# Minibinder variants against ribosomal protein eL18

A lone phenylalanine, the only aromatic residue of the site, sits on a strand flanked by helices in the target, large ribosomal subunit protein eL18 from Thermoplasma acidophilum.

Target sequence: MDVSNKVSRALTQEIETLANISRESGSKLWRDIAERLASRRRGYASVNLSKIDKYAKDGDIIVVPGYVLGVGKISKKVTVGAYKFSKTAMEKLSNSGCAFMNISEIAKDNPKGTNVKIMR

Starting minibinder, 91 residues: SEEEREERELTMARLIVRSLLYPGYGSPEKFRKLLESFADIDEKILKVLIEELKKMPKSEENREIRKLLRKKIKITKEFVKERRRRRRRSQ

This is the structural model for those sequences.
Amino acid sequence: MDVSNKVSRALTQEIETLANISRESGSKLWRDIAERLASRRRGYASVNLSKIDKYAKDGDIIVVPGYVLGVGKISKKVTVGAYKFSKTAMEKLSNSGCAFMNISEIAKDNPKGTNVKIMR
Amino acid sequence: SEEEREERELTMARLIVRSLLYPGYGSPEKFRKLLESFADIDEKILKVLIEELKKMPKSEENREIRKLLRKKIKITKEFVKERRRRRRRSQ
Repeated sequence: MDVSNKVSRALTQEIETLANISRESGSKLWRDIAERLASRRRGYASVNLSKIDKYAKDGDIIVVPGYVLGVGKISKKVTVGAYKFSKTAMEKLSNSGCAFMNISEIAKDNPKGTNVKIMR
Repeated sequence: SEEEREERELTMARLIVRSLLYPGYGSPEKFRKLLESFADIDEKILKVLIEELKKMPKSEENREIRKLLRKKIKITKEFVKERRRRRRRSQ
């Protein structure tokens, strides 16, 4: 009965954490991301590794407000935050020495959103 | 400024450590690849790992997480020592 509620609660907690960090830090970036995640799922970004590899530079902090998918290769050395990663994306990112985590985990250690690139 | 650079590097080190803790870089090979990618801040990564262990209470609940942190600290210490040795040989 409550399996879908577990997924909804995790997303709700992610949104609430980002909103709280935004209020405490004054960052509009985390507020805007929280608002986007609170909207309909079909508005979520879907970004393949090939796009990250094409546009990112080594050392970039990339935030995708949505899904990171595993098509393509990743050779840039980046930190990626997203709502969800495909299994293939996680495997390729870890094999290429990239960091990845949920968006709120980036916000906890970077509450002002400094040097964050949003990729859609 | 030098203070801004230091803060950016500490922020990055904290993010790297957080990534190590949550998706579970369980393979020593994958963990070393991450350290190689961010080798220019390897000593800061080590510092943050040690700080995270100190924050973690010694309890049954934290036993596995603390074990993971100690393992990552050991690997990172070896990585830092190896990089220092390489720099001396290249001089």

All structures and outcomes here come from computational prediction, not from an assay.

That phenylalanine is Phe100, whose backbone hydrogen-bonds to Ser19 in the binder's first helix. From the same helix, Leu15 rests against target Ile61, Thr79, Met101 and Ile106, and Arg18 pairs with target Glu105 and Asp109. The binder's following loop and second helix cover the target surface around Ser94.

Each mutant is made from, and compared with, the reference, meaning the best design so far. Its changes carry forward only if it becomes the new reference.

## 1. Y22R, G24E

With Y22R and G24E in the binder's loop, predicted binding is stronger. Neither original residue has a steady contact, whereas Arg22 lies against target Phe100 and Glu24 against Met90 and Phe100. Covering this nonpolar patch plausibly outweighs the loss of binder Arg18's salt bridge to target Glu105. This mutant becomes the reference.

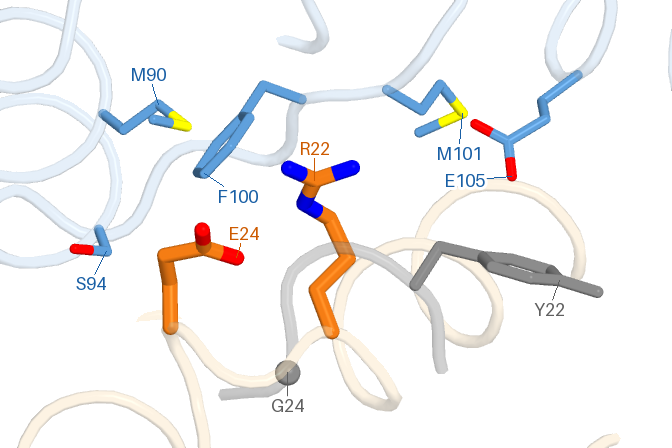
Y22R and G24E near target Met90 and Phe100, with old side chains gray, new ones orange and target residues blue. These views use one predicted model apiece and draw its polar contacts as dashes; the text follows the consensus of the predictions, so the two can differ.

## 2. S19M, Y25Q

S19M and Y25Q make the modelled interaction much weaker. Both new side chains touch target Phe100, but the hydrogen bonds from binder Ser19 and Tyr25 to the target backbone, at Phe100 and Cys98, disappear. Losing those bonds or the aromatic ring could be responsible.

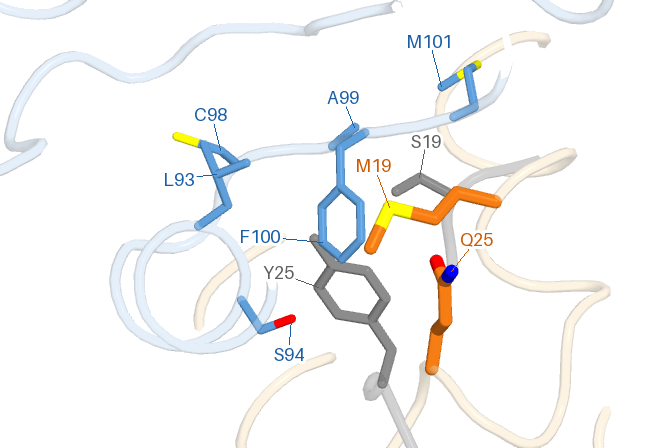
S19M and Y25Q beside target Cys98, Ala99 and Phe100.

## 3. M12Q, R14K, Y25F, F31A

The mutant combining M12Q, R14K, Y25F and F31A ranks far lower. In the reference, binder Met12 touches target Ile61, Arg14 touches Asp109, and Tyr25 bonds to the Cys98 backbone. The mutant cannot be placed reliably, so its contacts offer no explanation.

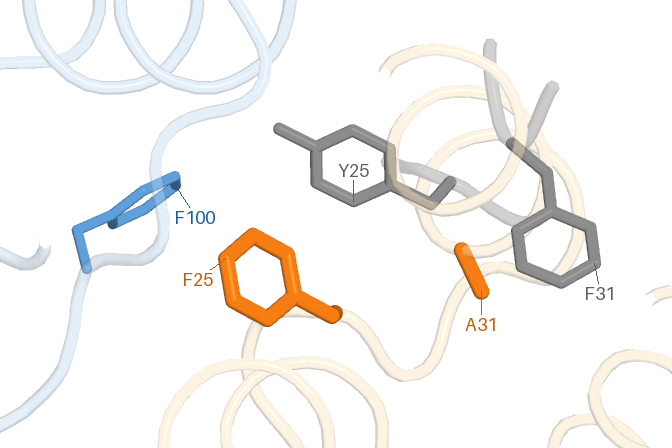
Y25F and F31A with target Phe100, the old binder overlaid on the new pose.

## 4. M12Q, R14K, F31A, E43S

Predicted affinity increases with M12Q, R14K, F31A and E43S, and all four enter the reference. In the first helix, Gln12 trades contact with target Ile61 for a hydrogen bond to Thr79, while Lys14 stays against target Asp109. Binder positions 31 and 43 make no lasting contact. No single change can be credited, though only Tyr25 and Ser43 distinguish this binder from mutant 3.

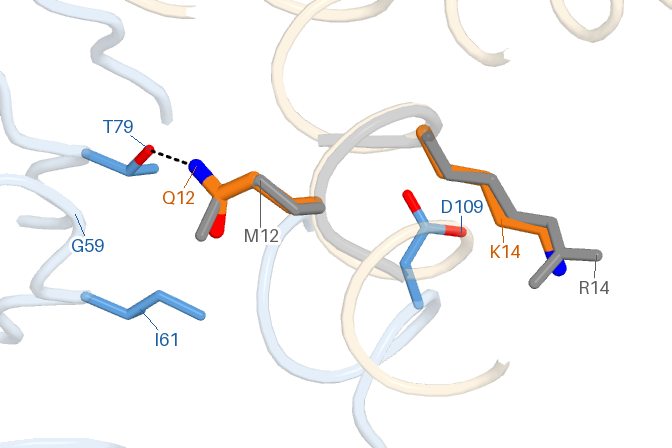
M12Q and R14K near target Ile61, Thr79 and Asp109.

## 5. E7R, Y25F, D42S, L68T

E7R, Y25F, D42S and L68T slightly improve predicted binding, giving a new reference. Lacking a hydroxyl, binder Phe25 loses the bond to target Cys98 but keeps its ring against Ser94 and Phe100. The other changes sit outside the interface, and the source of the gain is unclear. Y25F, also present in mutant 3, is evidently tolerated in this background.

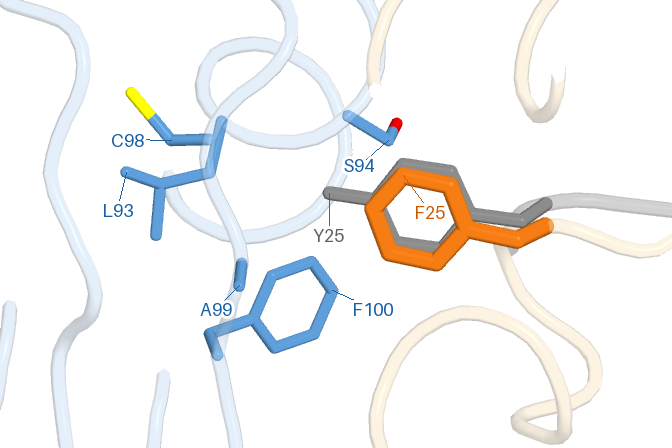
Y25F beside target Ser94, Cys98 and Phe100.

## 6. L15F, R22K, E24G, L34I

Predicted affinity decreases sharply with L15F, R22K, E24G and L34I. Binder Phe15 and Ile34 keep their predecessors' partners, but Lys22 turns from target Phe100 toward Met101 and Glu105, and Gly24 gives up Met90 and Phe100 for a backbone bond to Ser94. Uncovering that patch, or crowding by the larger Phe15, may account for the drop.

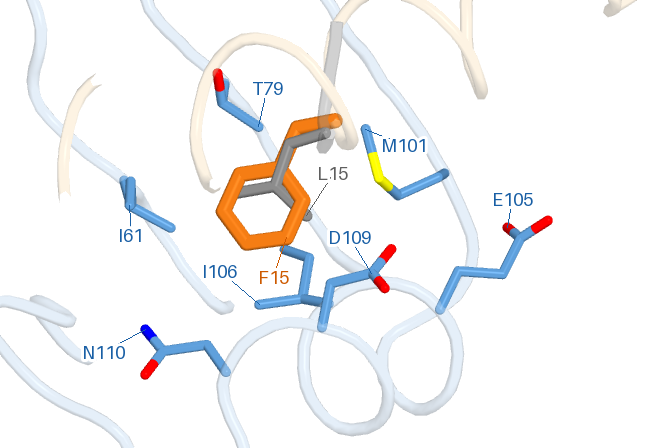
L15F among target Ile61, Thr79, Met101 and Ile106.

## 7. K14R, R22Y

Restoring two starting residues through K14R and R22Y leaves predicted binding essentially unchanged. Binder Arg14 meets target Asp109 as lysine does. Tyr22 leaves target Phe100 to lie on Met101 and hydrogen-bond to Glu105, apparently an even exchange.

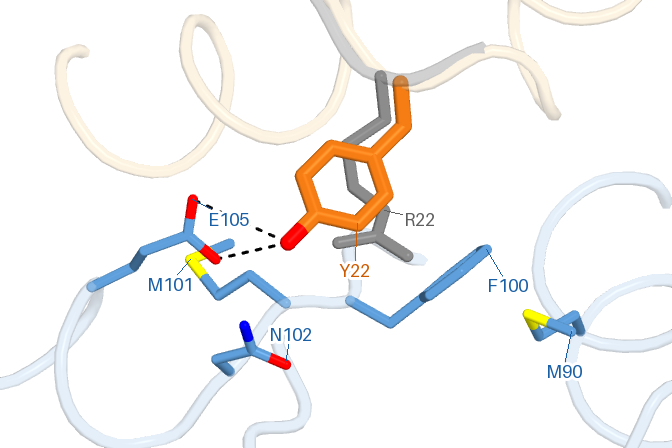
R22Y near target Phe100, Met101 and Glu105.

## 8. P28K, K30Q, M56A, R88G

With P28K, K30Q, M56A and R88G, the design ranks about level with the reference. Of these binder positions, only 30, in the second helix, contacts the target. Glutamine there forfeits the salt bridge to target Glu91 but hydrogen-bonds to Asn95, which may compensate.

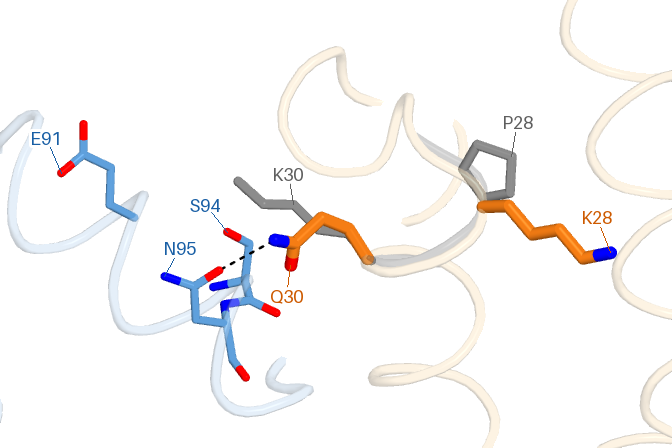
K30Q and P28K with target Glu91, Ser94 and Asn95.

## 9. I16V, F25Y, K33R, F38N

The modelled interaction holds steady under I16V, F25Y, K33R and F38N. Binder Tyr25 regains the bond to the target's Cys98 backbone, and Arg33 adds one to Asn95. Meanwhile Asn38 loses touch with target Val78, and Val16 sheds only marginal contacts. These gains and losses may cancel, or may each matter little.

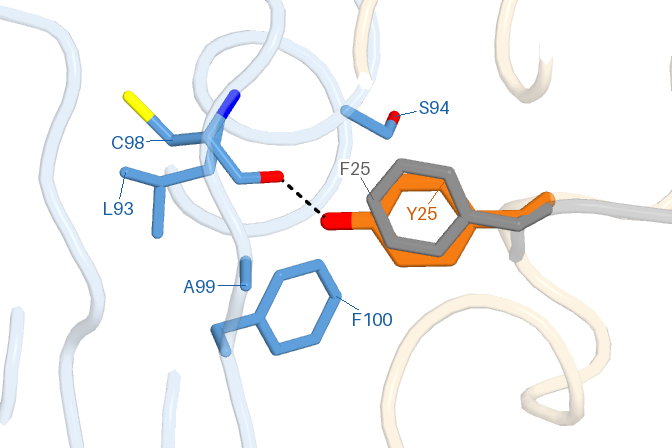
F25Y beside target Ser94, Cys98 and Phe100.

## 10. R32F, K33R, F38N, K55E

R32F, K33R, F38N and K55E have no clear effect on predicted affinity. Binder Arg33 bonds to both the side chain and backbone of target Asn95, perhaps offsetting Asn38's loss of target Val78 and looser packing around binder Leu15. Positions 32 and 55 do not engage the target.

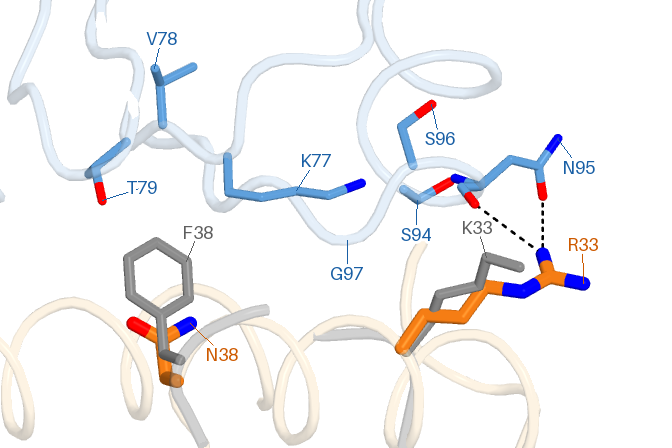
K33R and F38N near target Val78 and Asn95.

## 11. R18K, R22K

Swapping two arginines for lysines, R18K and R22K, gives about the same predicted binding. Binder Lys18 keeps the salt bridge to target Asp109, though not the bond to the Glu105 backbone, and Lys22 leaves Phe100 to pair with Glu105. Either positive side chain seems to suit this acidic stretch of target helix.

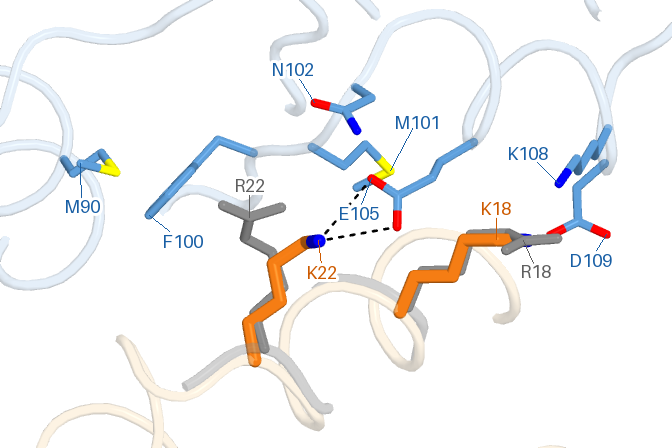
R18K and R22K with target Phe100, Glu105 and Asp109.

## 12. R18N, R22V, E24L, K30Y

Predicted binding is far weaker after R18N, R22V, E24L and K30Y. The changes remove the binder's salt-bridge partners for target Asp109 and Glu91 and replace two loop residues lying on Phe100. Losing so many charged side chains is a plausible cause, but the predicted arrangement is too uncertain to confirm it.

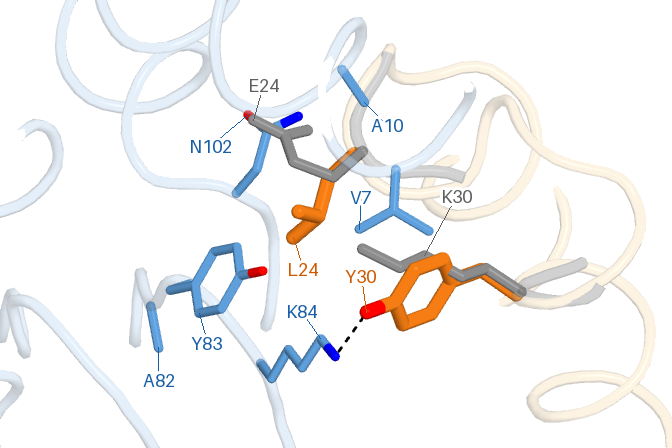
K30Y and E24L with target Tyr83, Lys84 and Asn102, the old binder overlaid on the new pose.

## 13. Q12M, G26A, K33R, F38N

Q12M, G26A, K33R and F38N barely move the ranking. Binder Gln12, which in this reference bonds to the backbone of target Gly59, gives way to a methionine against Ile61, seemingly an adequate substitute. Arg33 again bonds to target Asn95, Asn38 again loses Val78, and Ala26 finds no partner.

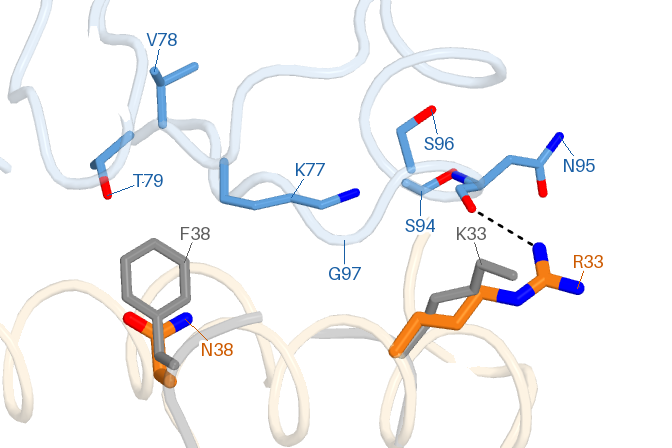
K33R and F38N beside target Val78, Asn95 and Gly97.

## 14. L15N, L34F

L15N with L34F greatly reduces predicted binding, and no dependable pose emerges. In the reference, binder Leu15 occupies the largely nonpolar surface around target Ile61, Met101 and Ile106, while Leu34 lies on Cys98 and Ala99. Asparagine may be too polar for the first spot, or phenylalanine too bulky for the second.

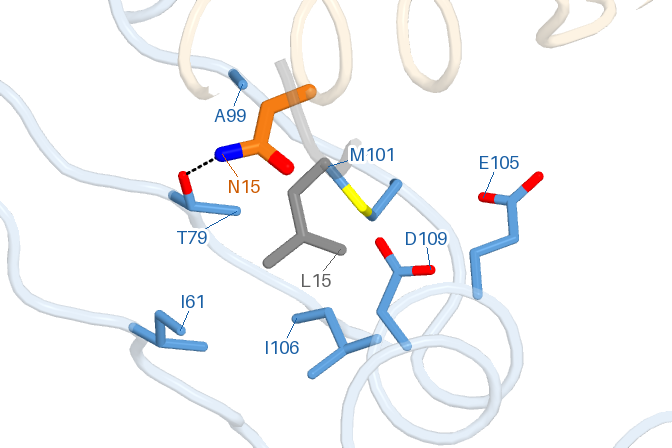
L15N among target Ile61, Met101 and Ile106.

## 15. R22Y, E24G, F25Y, K58E

The modelled interaction gets far weaker with R22Y, E24G, F25Y and K58E. Three binder residues that cover target Phe100 revert together, and the resulting placement is unreliable. R22Y and F25Y are tolerated in mutants 7 and 9, so suspicion falls on E24G, on the charge reversal outside the interface, or on the combination.

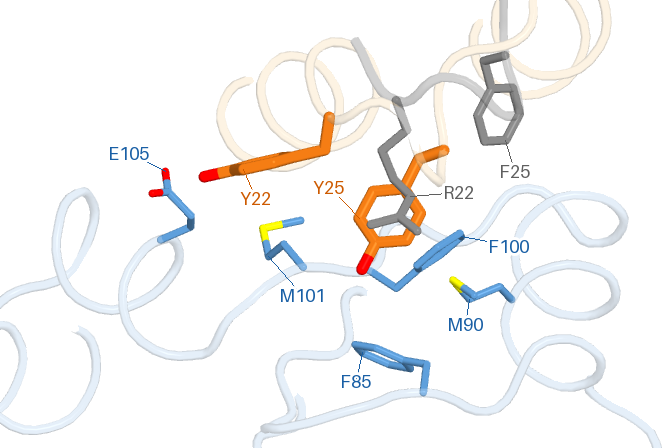
F25Y and R22Y with target Met90, Phe100 and Glu105, the old binder overlaid on the new pose.

## 16. Q12M, F38Y

Predicted affinity stays about the same with Q12M and F38Y. Binder Met12 exchanges the hydrogen bond to target Gly59 for packing against Ile61, while Tyr38 exchanges packing against Val78 for a hydrogen bond to Thr79. Both positions appear to accept either kind of contact.

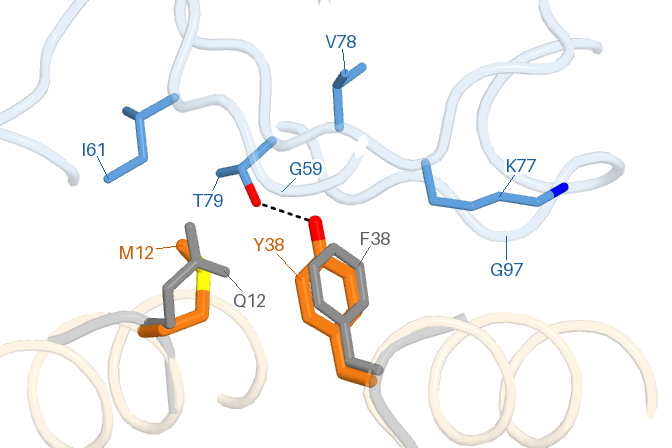
F38Y and Q12M near target Gly59, Ile61, Val78 and Thr79.

## 17. L15H, R18Y, K30L, F38K

Together, L15H, R18Y, K30L and F38K rank far below the reference. The binder shifts, and its His15 hydrogen-bonds to target Thr79 and Asp109 but abandons Ile61 and Ile106. Tyr18 and Leu30 cannot form the salt bridges to target Asp109 and Glu91. The new hydrogen bonds probably fail to repay the lost nonpolar packing and charge pairing.

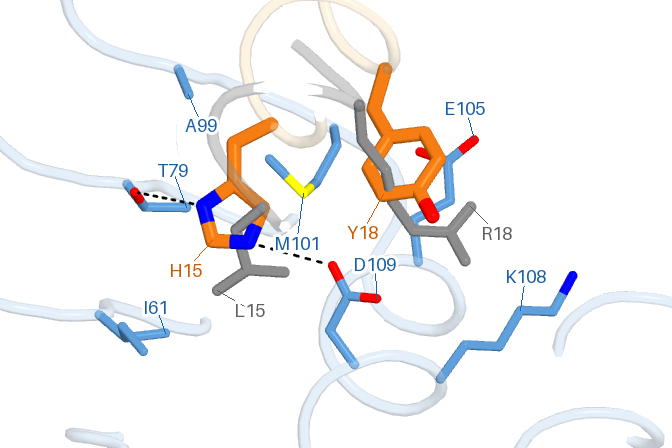
L15H and R18Y with target Thr79, Met101, Glu105 and Asp109.

## 18. Q12M, F25Y

After Q12M and F25Y, predicted binding is effectively unchanged. Binder Met12 returns to target Ile61, and Tyr25 bonds to the Cys98 backbone while still covering Ser94 and Phe100. As in mutant 9, the hydroxyl brings no evident benefit, suggesting that the ring is the useful part.

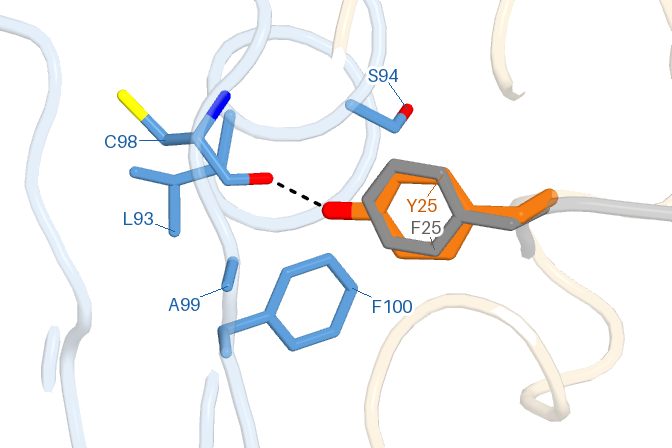
F25Y near target Ser94, Cys98 and Phe100.

## 19. E24G, F38Y

E24G and F38Y make predicted binding slightly weaker. Binder Gly24 loses target Met90 and Phe100 and only grazes Ser94, while Tyr38 bonds to target Thr79. Since F38Y is tolerated in mutant 16, E24G is the likelier cause. So small a cost suggests that it does not explain mutants 6 and 15 by itself.

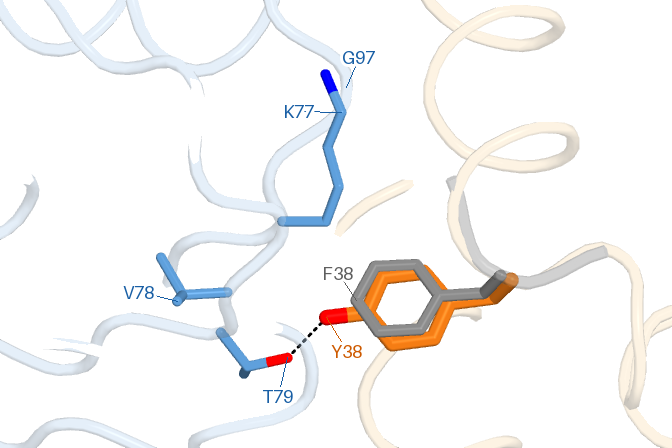
F38Y beside target Lys77, Val78 and Thr79.

## The best design and what the target wants

Mutant 5 is the best overall and ranks far higher than the start, with a confidently predicted interface. It carries E7R, M12Q, R14K, Y22R, G24E, Y25F, F31A, D42S, E43S and L68T.

Final sequence: SEEERERRELTQAKLIVRSLLRPEFGSPEKARKLLESFADISSKILKVLIEELKKMPKSEENREIRKTLRKKIKITKEFVKERRRRRRRSQ

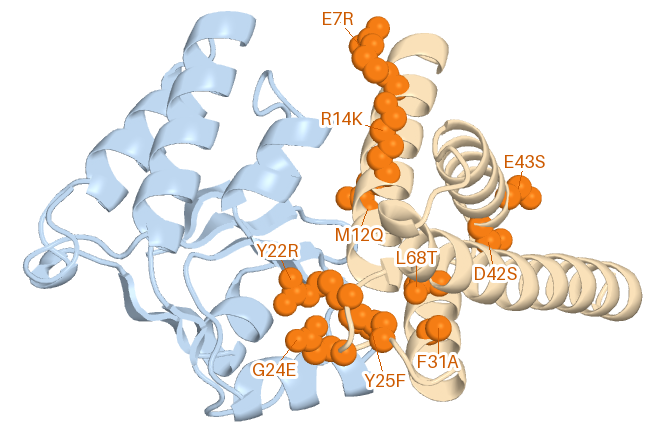
The final complex, with the target pale blue, the binder pale orange and side chains that differ from the start as orange spheres.

Every mutant combines changes, so preferences at single positions are inferences. In the binder's first helix, the predictions favor Leu15 against target Ile61, Met101 and Ile106, arginine or lysine at 18 to pair with target Asp109, and Ser19 to bond with the target's strand backbone. In the loop, they favor covering target Met90 and Phe100 with Glu24 and an aromatic ring at 25. In the second helix, they favor Leu34 over target Cys98 and Ala99, and a long polar residue, lysine or glutamine, at 30. Binder positions 12, 14, 22, 33 and 38 allow alternatives, and extra hydrogen bonds there bring no reliable gain.

The predictions disfavor combinations that put polar or bulkier residues in place of Leu15, remove the positive charges at both 18 and 30, replace Ser19 along with the ring at 25, or strip the loop of its side chain at 24.